Designing a helical minibinder against FlgB

How can a small protein grip a surface where oily and polar groups lie side by side? This site on the flagellar basal body rod protein FlgB mixes leucine, valine and methionine with amides, hydroxyls and charges. A binder has to cover the oily groups while leaving the polar ones a partner or access to water.

Target sequence: MALEGLIFDEGSALNNKLLELSMENQRVIANNLANADTPGYVRFKLDYQKKLASALESGDNKSIGDVKGKLVKDESGNMKLDGNNITVATEMTEMMQNSVLYSLLARSFTTRINILKSAITGTR

Starting design, a three-helix minibinder: MDEEREEVIALLERLLEAAEKLIKVVEKEKKNGGNKKYSEKQIKALKKMYELFSEYLDKFENGDFNAETLERFLIKFLKIMAKLK

The predicted pose of the binder on its target:
């Protein structure tokens, strides 16, 4: 909250969106793993990547802020005999992909903090 | 600036290792009779991610490190993720 009040540019919109999507996606991954042994459970995925890429290419803060993750069933992958399609490999792949979003958030956030520190301390 | 660059370099090194390990895991699942078409798609995406991480690791080590380069990395990464879908 307080840091968001200090940041007014395109990076702030991206930071907020990356945080939102990575948190939503982490919950989807956790729910899939919690149901790894649930007969008939079909994994969910969060669909946002194409829209976010397009919004970033446009460079428009409103477009970035308007991106929403869509929760969809993912019926692809390795279907078990009981109809469950949860595998460790799939969820670990999703976790690795999600960590890229988080890491970019941390990078952007760190960069903004350093800029604010320089302005506040005067660095002279 | 060097500190931020070194942090991202270390991140990419860990991501390269993770992608390599995940490729091996999915290759074993493909061998064990899973959905071969889906596993091949996962492997292809993971290999493209490995190539992307390697490309940008090289760029960052050579001093091509700024907001535009990071944003381009994110866009390329998101496009690879979208194709897996």

Every structure and effect here is a prediction, with no binding measurements behind it. Each mutant is compared with the template, the best design so far, and all replacements are in the binder.

Q: What does p.Asn35Gly do in the loop after the first helix?

A: It is predicted to diminish binding. Asn35 rests against target Asn78 and hydrogen bonds to it through the backbone, whereas the mutant cannot be placed reliably. Glycine keeps that backbone, so added loop flexibility may be the cause.

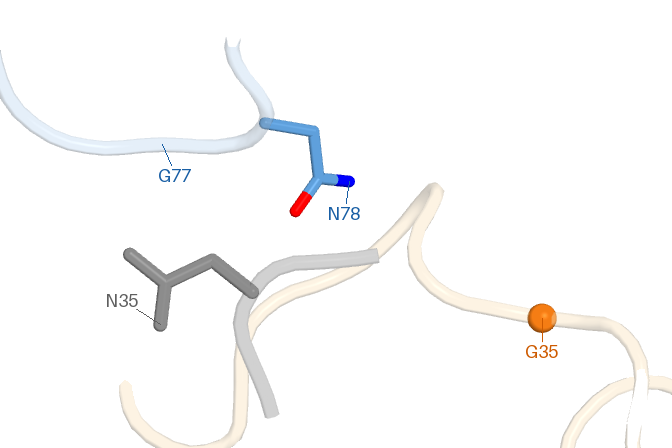
p.Asn35Gly, laid onto the template's pose near target Gly77 and Asn78, with the old side chain gray, the new residue orange and the target blue. Throughout, dashed lines are the polar contacts of just the one model drawn; the discussion ignores those that don't recur across predictions.

Q: How do p.Glu4Arg and p.Met81Arg fare together?

A: Computed binding goes down, and the pose becomes uncertain. Glu4 lies against target Arg107 and hydrogen bonds to Thr111 and Asn114, while Met81 packs against target Gln49 and Gln97. One arginine could be repelled by Arg107, and the other could bury a charge.

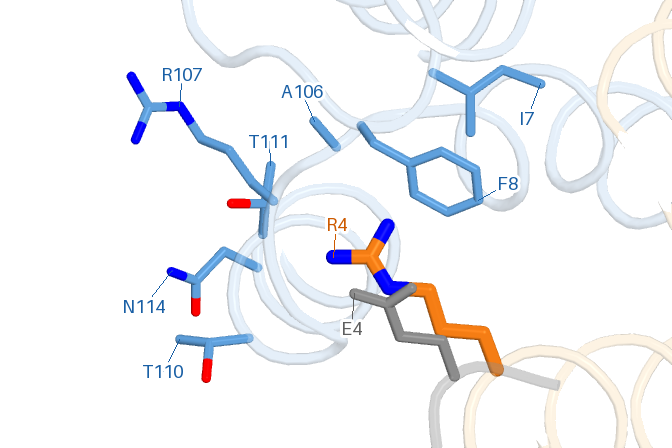
p.Glu4Arg near target Arg107, Thr111 and Asn114.

Q: What comes of p.Glu7Ser, p.Leu22Phe and p.Glu29Met?

A: The trio is predicted to diminish binding and yields no dependable complex. Serine cannot keep Glu7's salt bridge to target Arg107, and phenylalanine may crowd target Met92 and Met96, where Leu22 fits. Glu29 has little contact to lose.

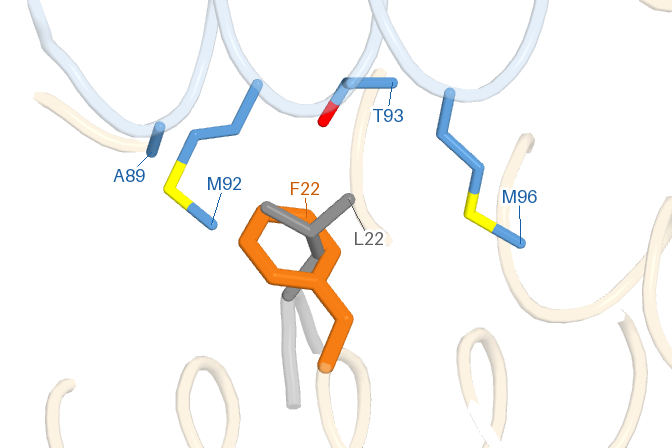
p.Leu22Phe beside target Met92 and Met96.

Q: And p.Glu7Ala with p.Met49Phe?

A: Computed binding goes down sharply, leaving the docking in doubt. The bridging charge is again removed, and a rigid ring supplants the flexible methionine that lies against target Gln97. Either could be responsible.

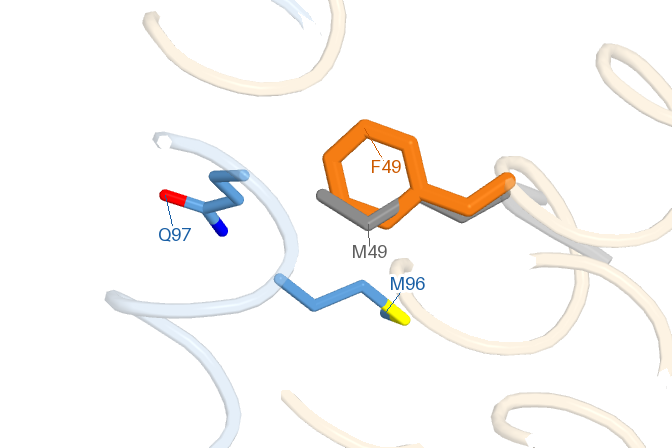
p.Met49Phe beside target Met96 and Gln97.

Q: What is the effect of p.Ala82Ser in the third helix?

A: It is predicted to diminish binding. Ala82 sits against target Lys50, and the serine mutant finds no clear pose. Serine favors helices less than alanine does, and its hydroxyl may lack a partner here.

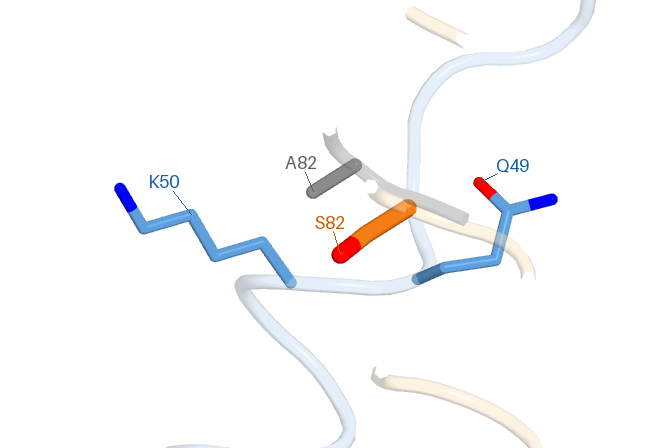
p.Ala82Ser near target Gln49 and Lys50.

Q: What about p.Phe65Leu, in a loop?

A: Computed binding is essentially unchanged, and the template stays. Phe65 only grazes target Arg107 and leucine makes no lasting contact, so the ring seems to add little.

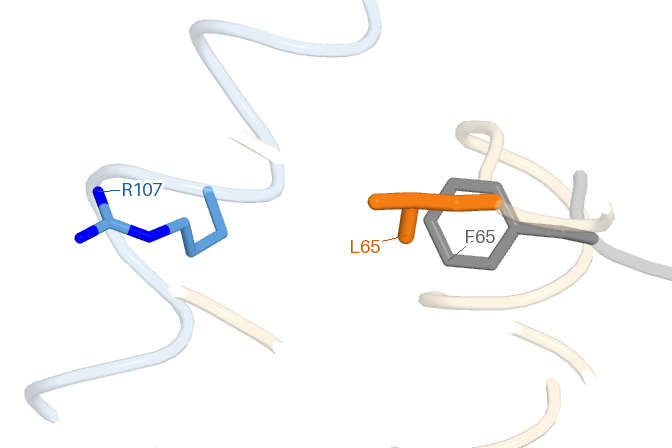
p.Phe65Leu near target Arg107.

Q: What happens with p.Val26Glu, p.Leu78Ile and p.Leu84Val?

A: They are predicted to diminish binding greatly, and no trustworthy pose emerges. Val26 and Leu84 are marginal contacts, but Leu78 nestles among target Gln49, Leu52 and Ala53. Isoleucine and valine branch next to the backbone, which could disturb helical packing, and the new charge may also cost something.

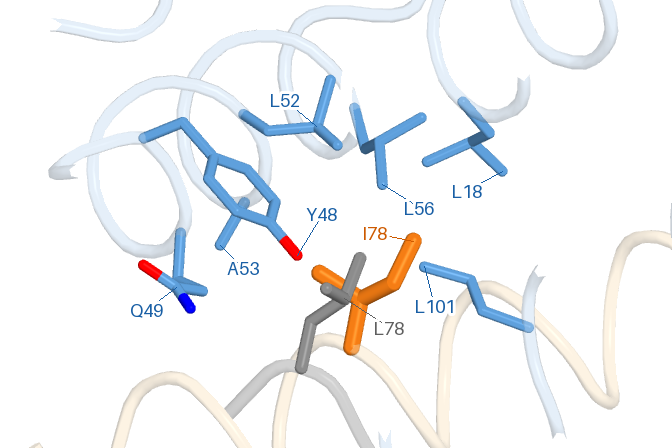
p.Leu78Ile among target Gln49, Leu52 and Ala53.

Q: What does p.Lys85Asn do at the binder's C-terminus?

A: It is predicted to boost binding, and this mutant becomes the template. Lys85 holds a positive charge near target Lys45, whereas neutral Asn85 hydrogen bonds to target Gln49. Trading repulsion for a polar partner plausibly explains the gain.

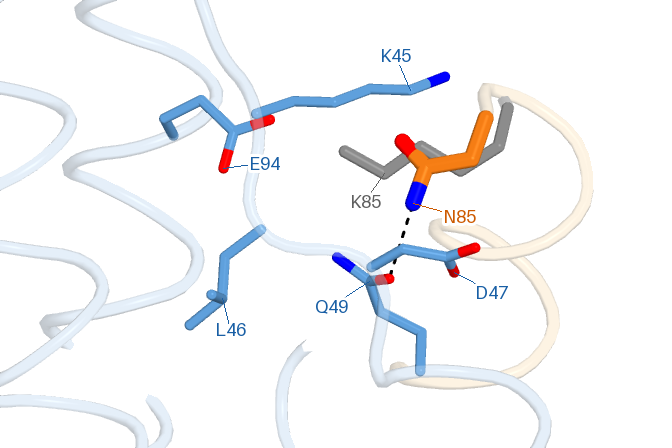
p.Lys85Asn near target Lys45 and Gln49.

Q: How does the new template take p.Glu4Gln, p.Leu22His and p.Leu78Met?

A: Computed binding goes down steeply, with no settled placement on the target. Glu4 now only skims the surface, so the leucines are likelier suspects. Histidine brings polarity to target Ala89 and Met92, and methionine may fit the patch at target Leu52 less snugly.

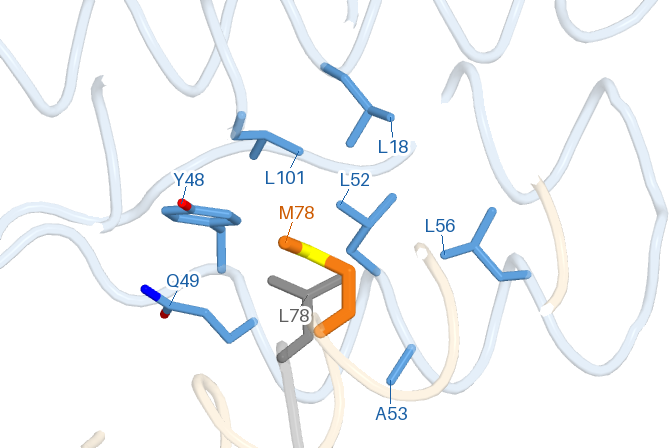
p.Leu78Met among target Gln49, Leu52 and Ala53.

Q: What if p.Glu4Gln comes with p.Arg72Gln and p.Lys79Arg?

A: Computed binding holds about level, and none is kept. Gln4 brushes target Phe8, and position 72 has no stable contact either way. Arg79 retains the salt bridge to target Glu57, packs against Ala53 and hydrogen bonds to Ser54, without evident benefit.

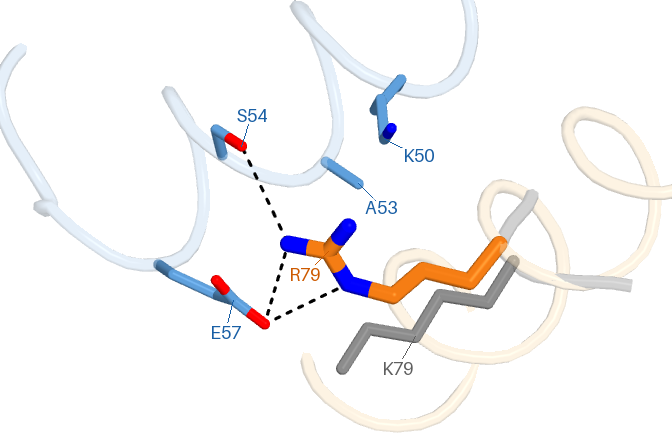
p.Lys79Arg near target Ala53, Ser54 and Glu57.

Q: How do p.Leu78Ile and p.Met81Ser work out?

A: The pair is predicted to diminish binding severely, and the pose is unreliable. Both original side chains touch target Gln49. Reshaping one and shortening the other probably leaves gaps, since serine cannot match methionine's reach to target Gln97.

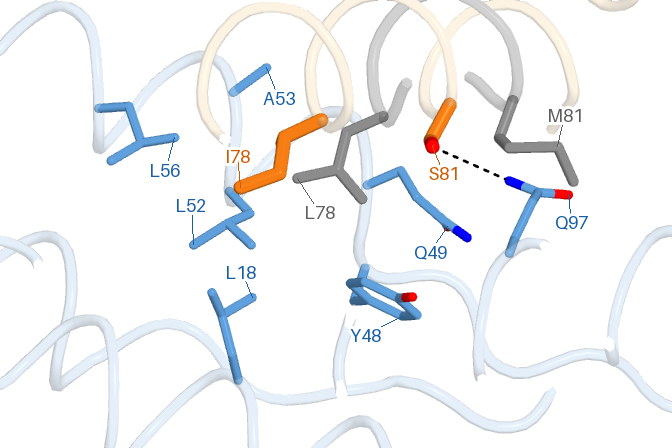
p.Leu78Ile and p.Met81Ser near target Gln49, Leu52 and Gln97.

Q: What follows from p.Glu4Gln with p.Val26Trp?

A: Computed binding goes up, and both enter the template. Gln4 hydrogen bonds to target Thr111. Where Val26 scarcely reaches target Ala89, Trp26 covers Ala89 and Thr90 and hydrogen bonds to Thr93, as suits a broad ring with an NH donor. Binder Tyr38 takes over from binder Gln42 in bonding to Thr90, and binder Leu74 gains contact with target Leu14. Tryptophan is the likelier contributor, but it is not tested alone.

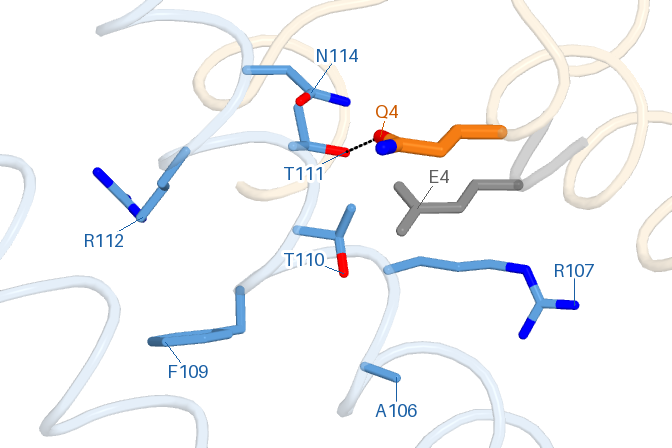
p.Glu4Gln near target Arg107 and Thr111.

Q: What about p.Glu29Asp plus p.Phe53Tyr?

A: Computed binding goes down a long way, despite a new backbone hydrogen bond from binder Asn85 to target Lys45. Phe53 lies on target Met96 and Val100, and Glu29 grazes Asn78 and Ala89, but neither successor holds a contact. Tyrosine's hydroxyl may be unwelcome on that oily patch.

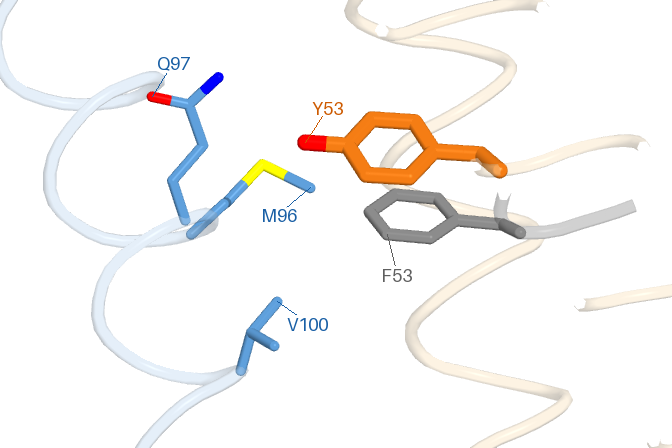
p.Phe53Tyr near target Met96 and Val100.

Q: What is the result of p.Leu15Lys, p.Asn35Asp and p.Ala67Glu?

A: The set is predicted to boost binding, and all three are carried forward. Leu15 packs against target Met96 and Val100. Lys15 keeps the Val100 contact and hydrogen bonds to target Ser99, its long chain apparently serving both oily and polar neighbors. Binder Leu46 also meets target Thr93. These gains may outweigh Asp35's loss of hydrogen bonds to target Gly77 and Asn78, and the like charge that Glu67 brings near target Asp9.

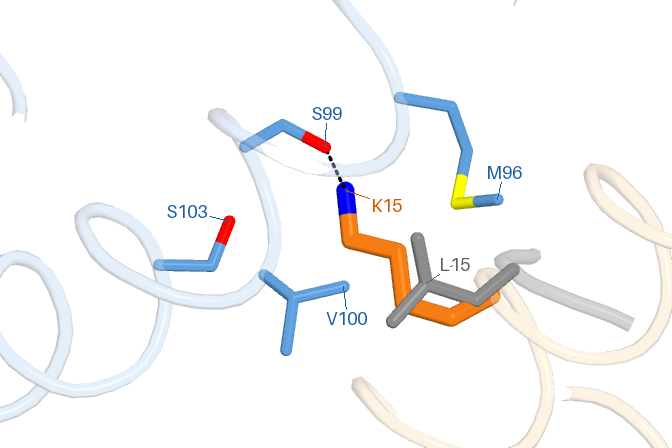
p.Leu15Lys near target Met96, Ser99 and Val100.

Q: How do p.Glu71Lys, p.Met81Phe and p.Ala82Gly fare?

A: They are predicted to diminish binding markedly. Phe81 extends its contacts to target Asn98 and Leu101, but Gly82 gives up most of alanine's packing and Lys71 loses a faint contact. Binder Leu22 and Val25 also lose their hold on the target, hinting that the whole bundle shifts.

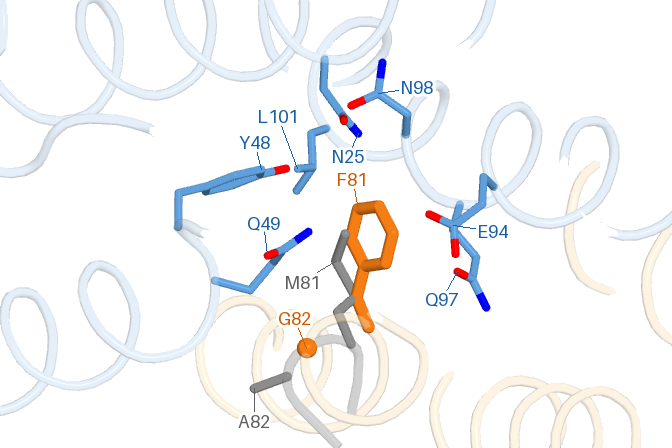
p.Met81Phe and p.Ala82Gly near target Gln49, Gln97, Asn98 and Leu101.

Q: What does p.Glu67Pro do?

A: Computed binding hardly moves, so Glu67 stays. Proline removes the like charge near target Asp9 and brushes Leu6, Ile7 and Phe8. Binder Arg14 now approaches target Arg107, so one repulsion may simply replace another.

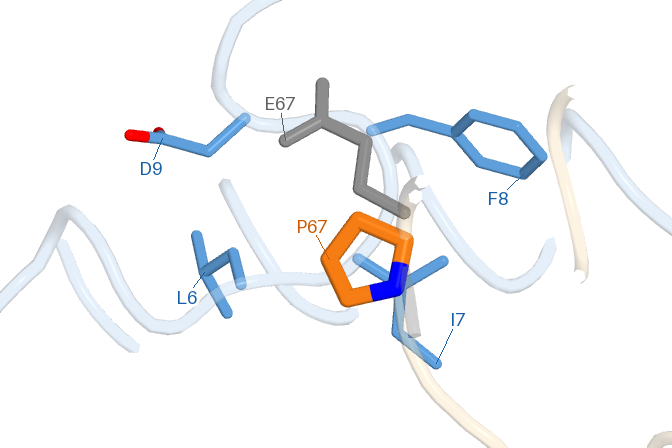
p.Glu67Pro near target Leu6, Ile7, Phe8 and Asp9.

Q: And p.Lys79Arg on its own?

A: Predicted binding stays much the same, and lysine is retained. Arginine again adds contacts with target Ala53 and Ser54. Both side chains bridge to target Glu57, which may be all this position needs.

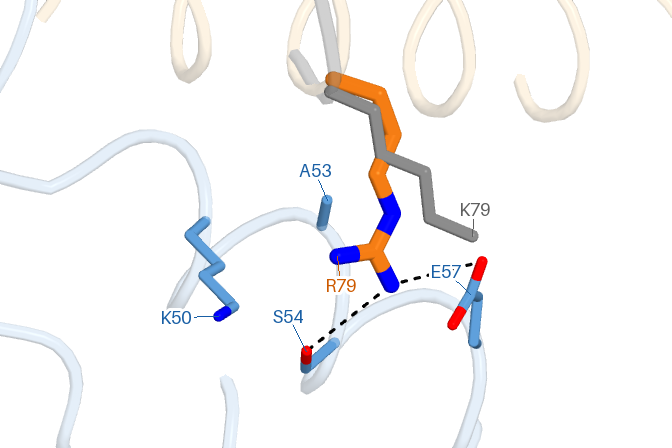
p.Lys79Arg beside target Ala53, Ser54 and Glu57.

Q: What comes of p.Asp35Asn with p.Met81Phe?

A: Computed binding goes down heavily. Asn35 recovers its backbone hydrogen bond to target Asn78, and Phe81 touches target Gln49 and Gln97 as methionine does, but binder Phe77 loses target Leu101. The ring may displace its neighbor, though the contacts hardly explain so large a drop.

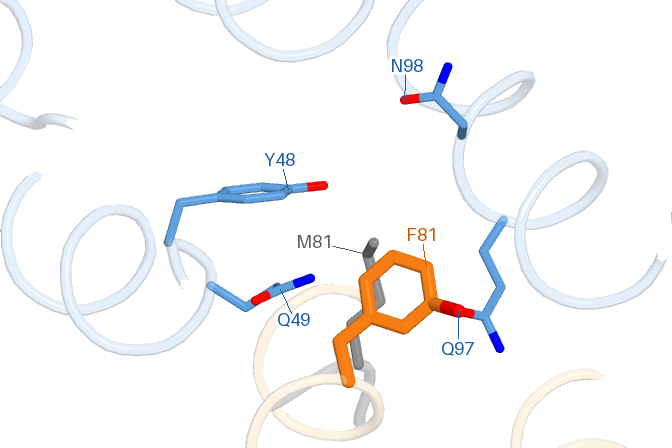
p.Met81Phe near target Gln49 and Gln97.

Q: What happens with p.Ala19Asn, p.Gly33Asp and p.Ile75Leu?

A: The combination is predicted to diminish binding. Position 19 still just reaches target Met96, Asp33 gains a hydrogen bond to target Asn78, and Leu75 adds target Ala53 to isoleucine's contacts with Leu56 and Glu57. Binder Leu78 loses target Gln49, which may offset those additions.

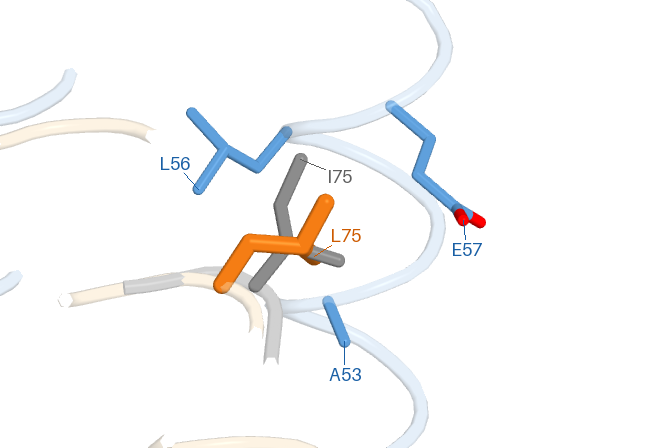
p.Ile75Leu near target Ala53, Leu56 and Glu57.

The best design overall carries p.Glu4Gln, p.Leu15Lys, p.Val26Trp, p.Asn35Asp, p.Ala67Glu and p.Lys85Asn. Its predicted binding is far better than the starting design's, and its interface is modelled with confidence.

Final sequence: MDEQREEVIALLERKLEAAEKLIKVWEKEKKNGGDKKYSEKQIKALKKMYELFSEYLDKFENGDFNEETLERFLIKFLKIMAKLN

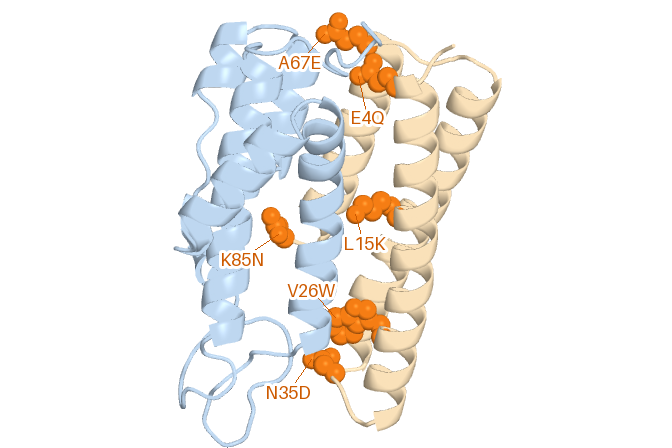
The final complex, with the target pale blue, the binder pale orange and side chains that differ from the start as orange spheres.

The predictions favor a nonpolar core on the binder: Leu22 against target Met92 and Met96, Phe53, Phe73 and Phe77 around target Val100, Leu74 and Ile75 at target Leu56, and Leu78, Met81 and Ala82 around target Gln49. Around that core they favor side chains with matching partners on the target: acidic Glu7 for Arg107, lysine or arginine at 79 for Glu57, Lys15 for Ser99, Trp26 for Thr93 and neutral Asn85 for Gln49.

They argue against glycine at binder position 35, serine at 82 and lysine at 85. Every mutant that alters binder position 7, 22, 53, 78 or 81 also diminishes computed binding, although always alongside other replacements. Extra contacts are no guarantee of a predicted gain, particularly when existing packing is lost.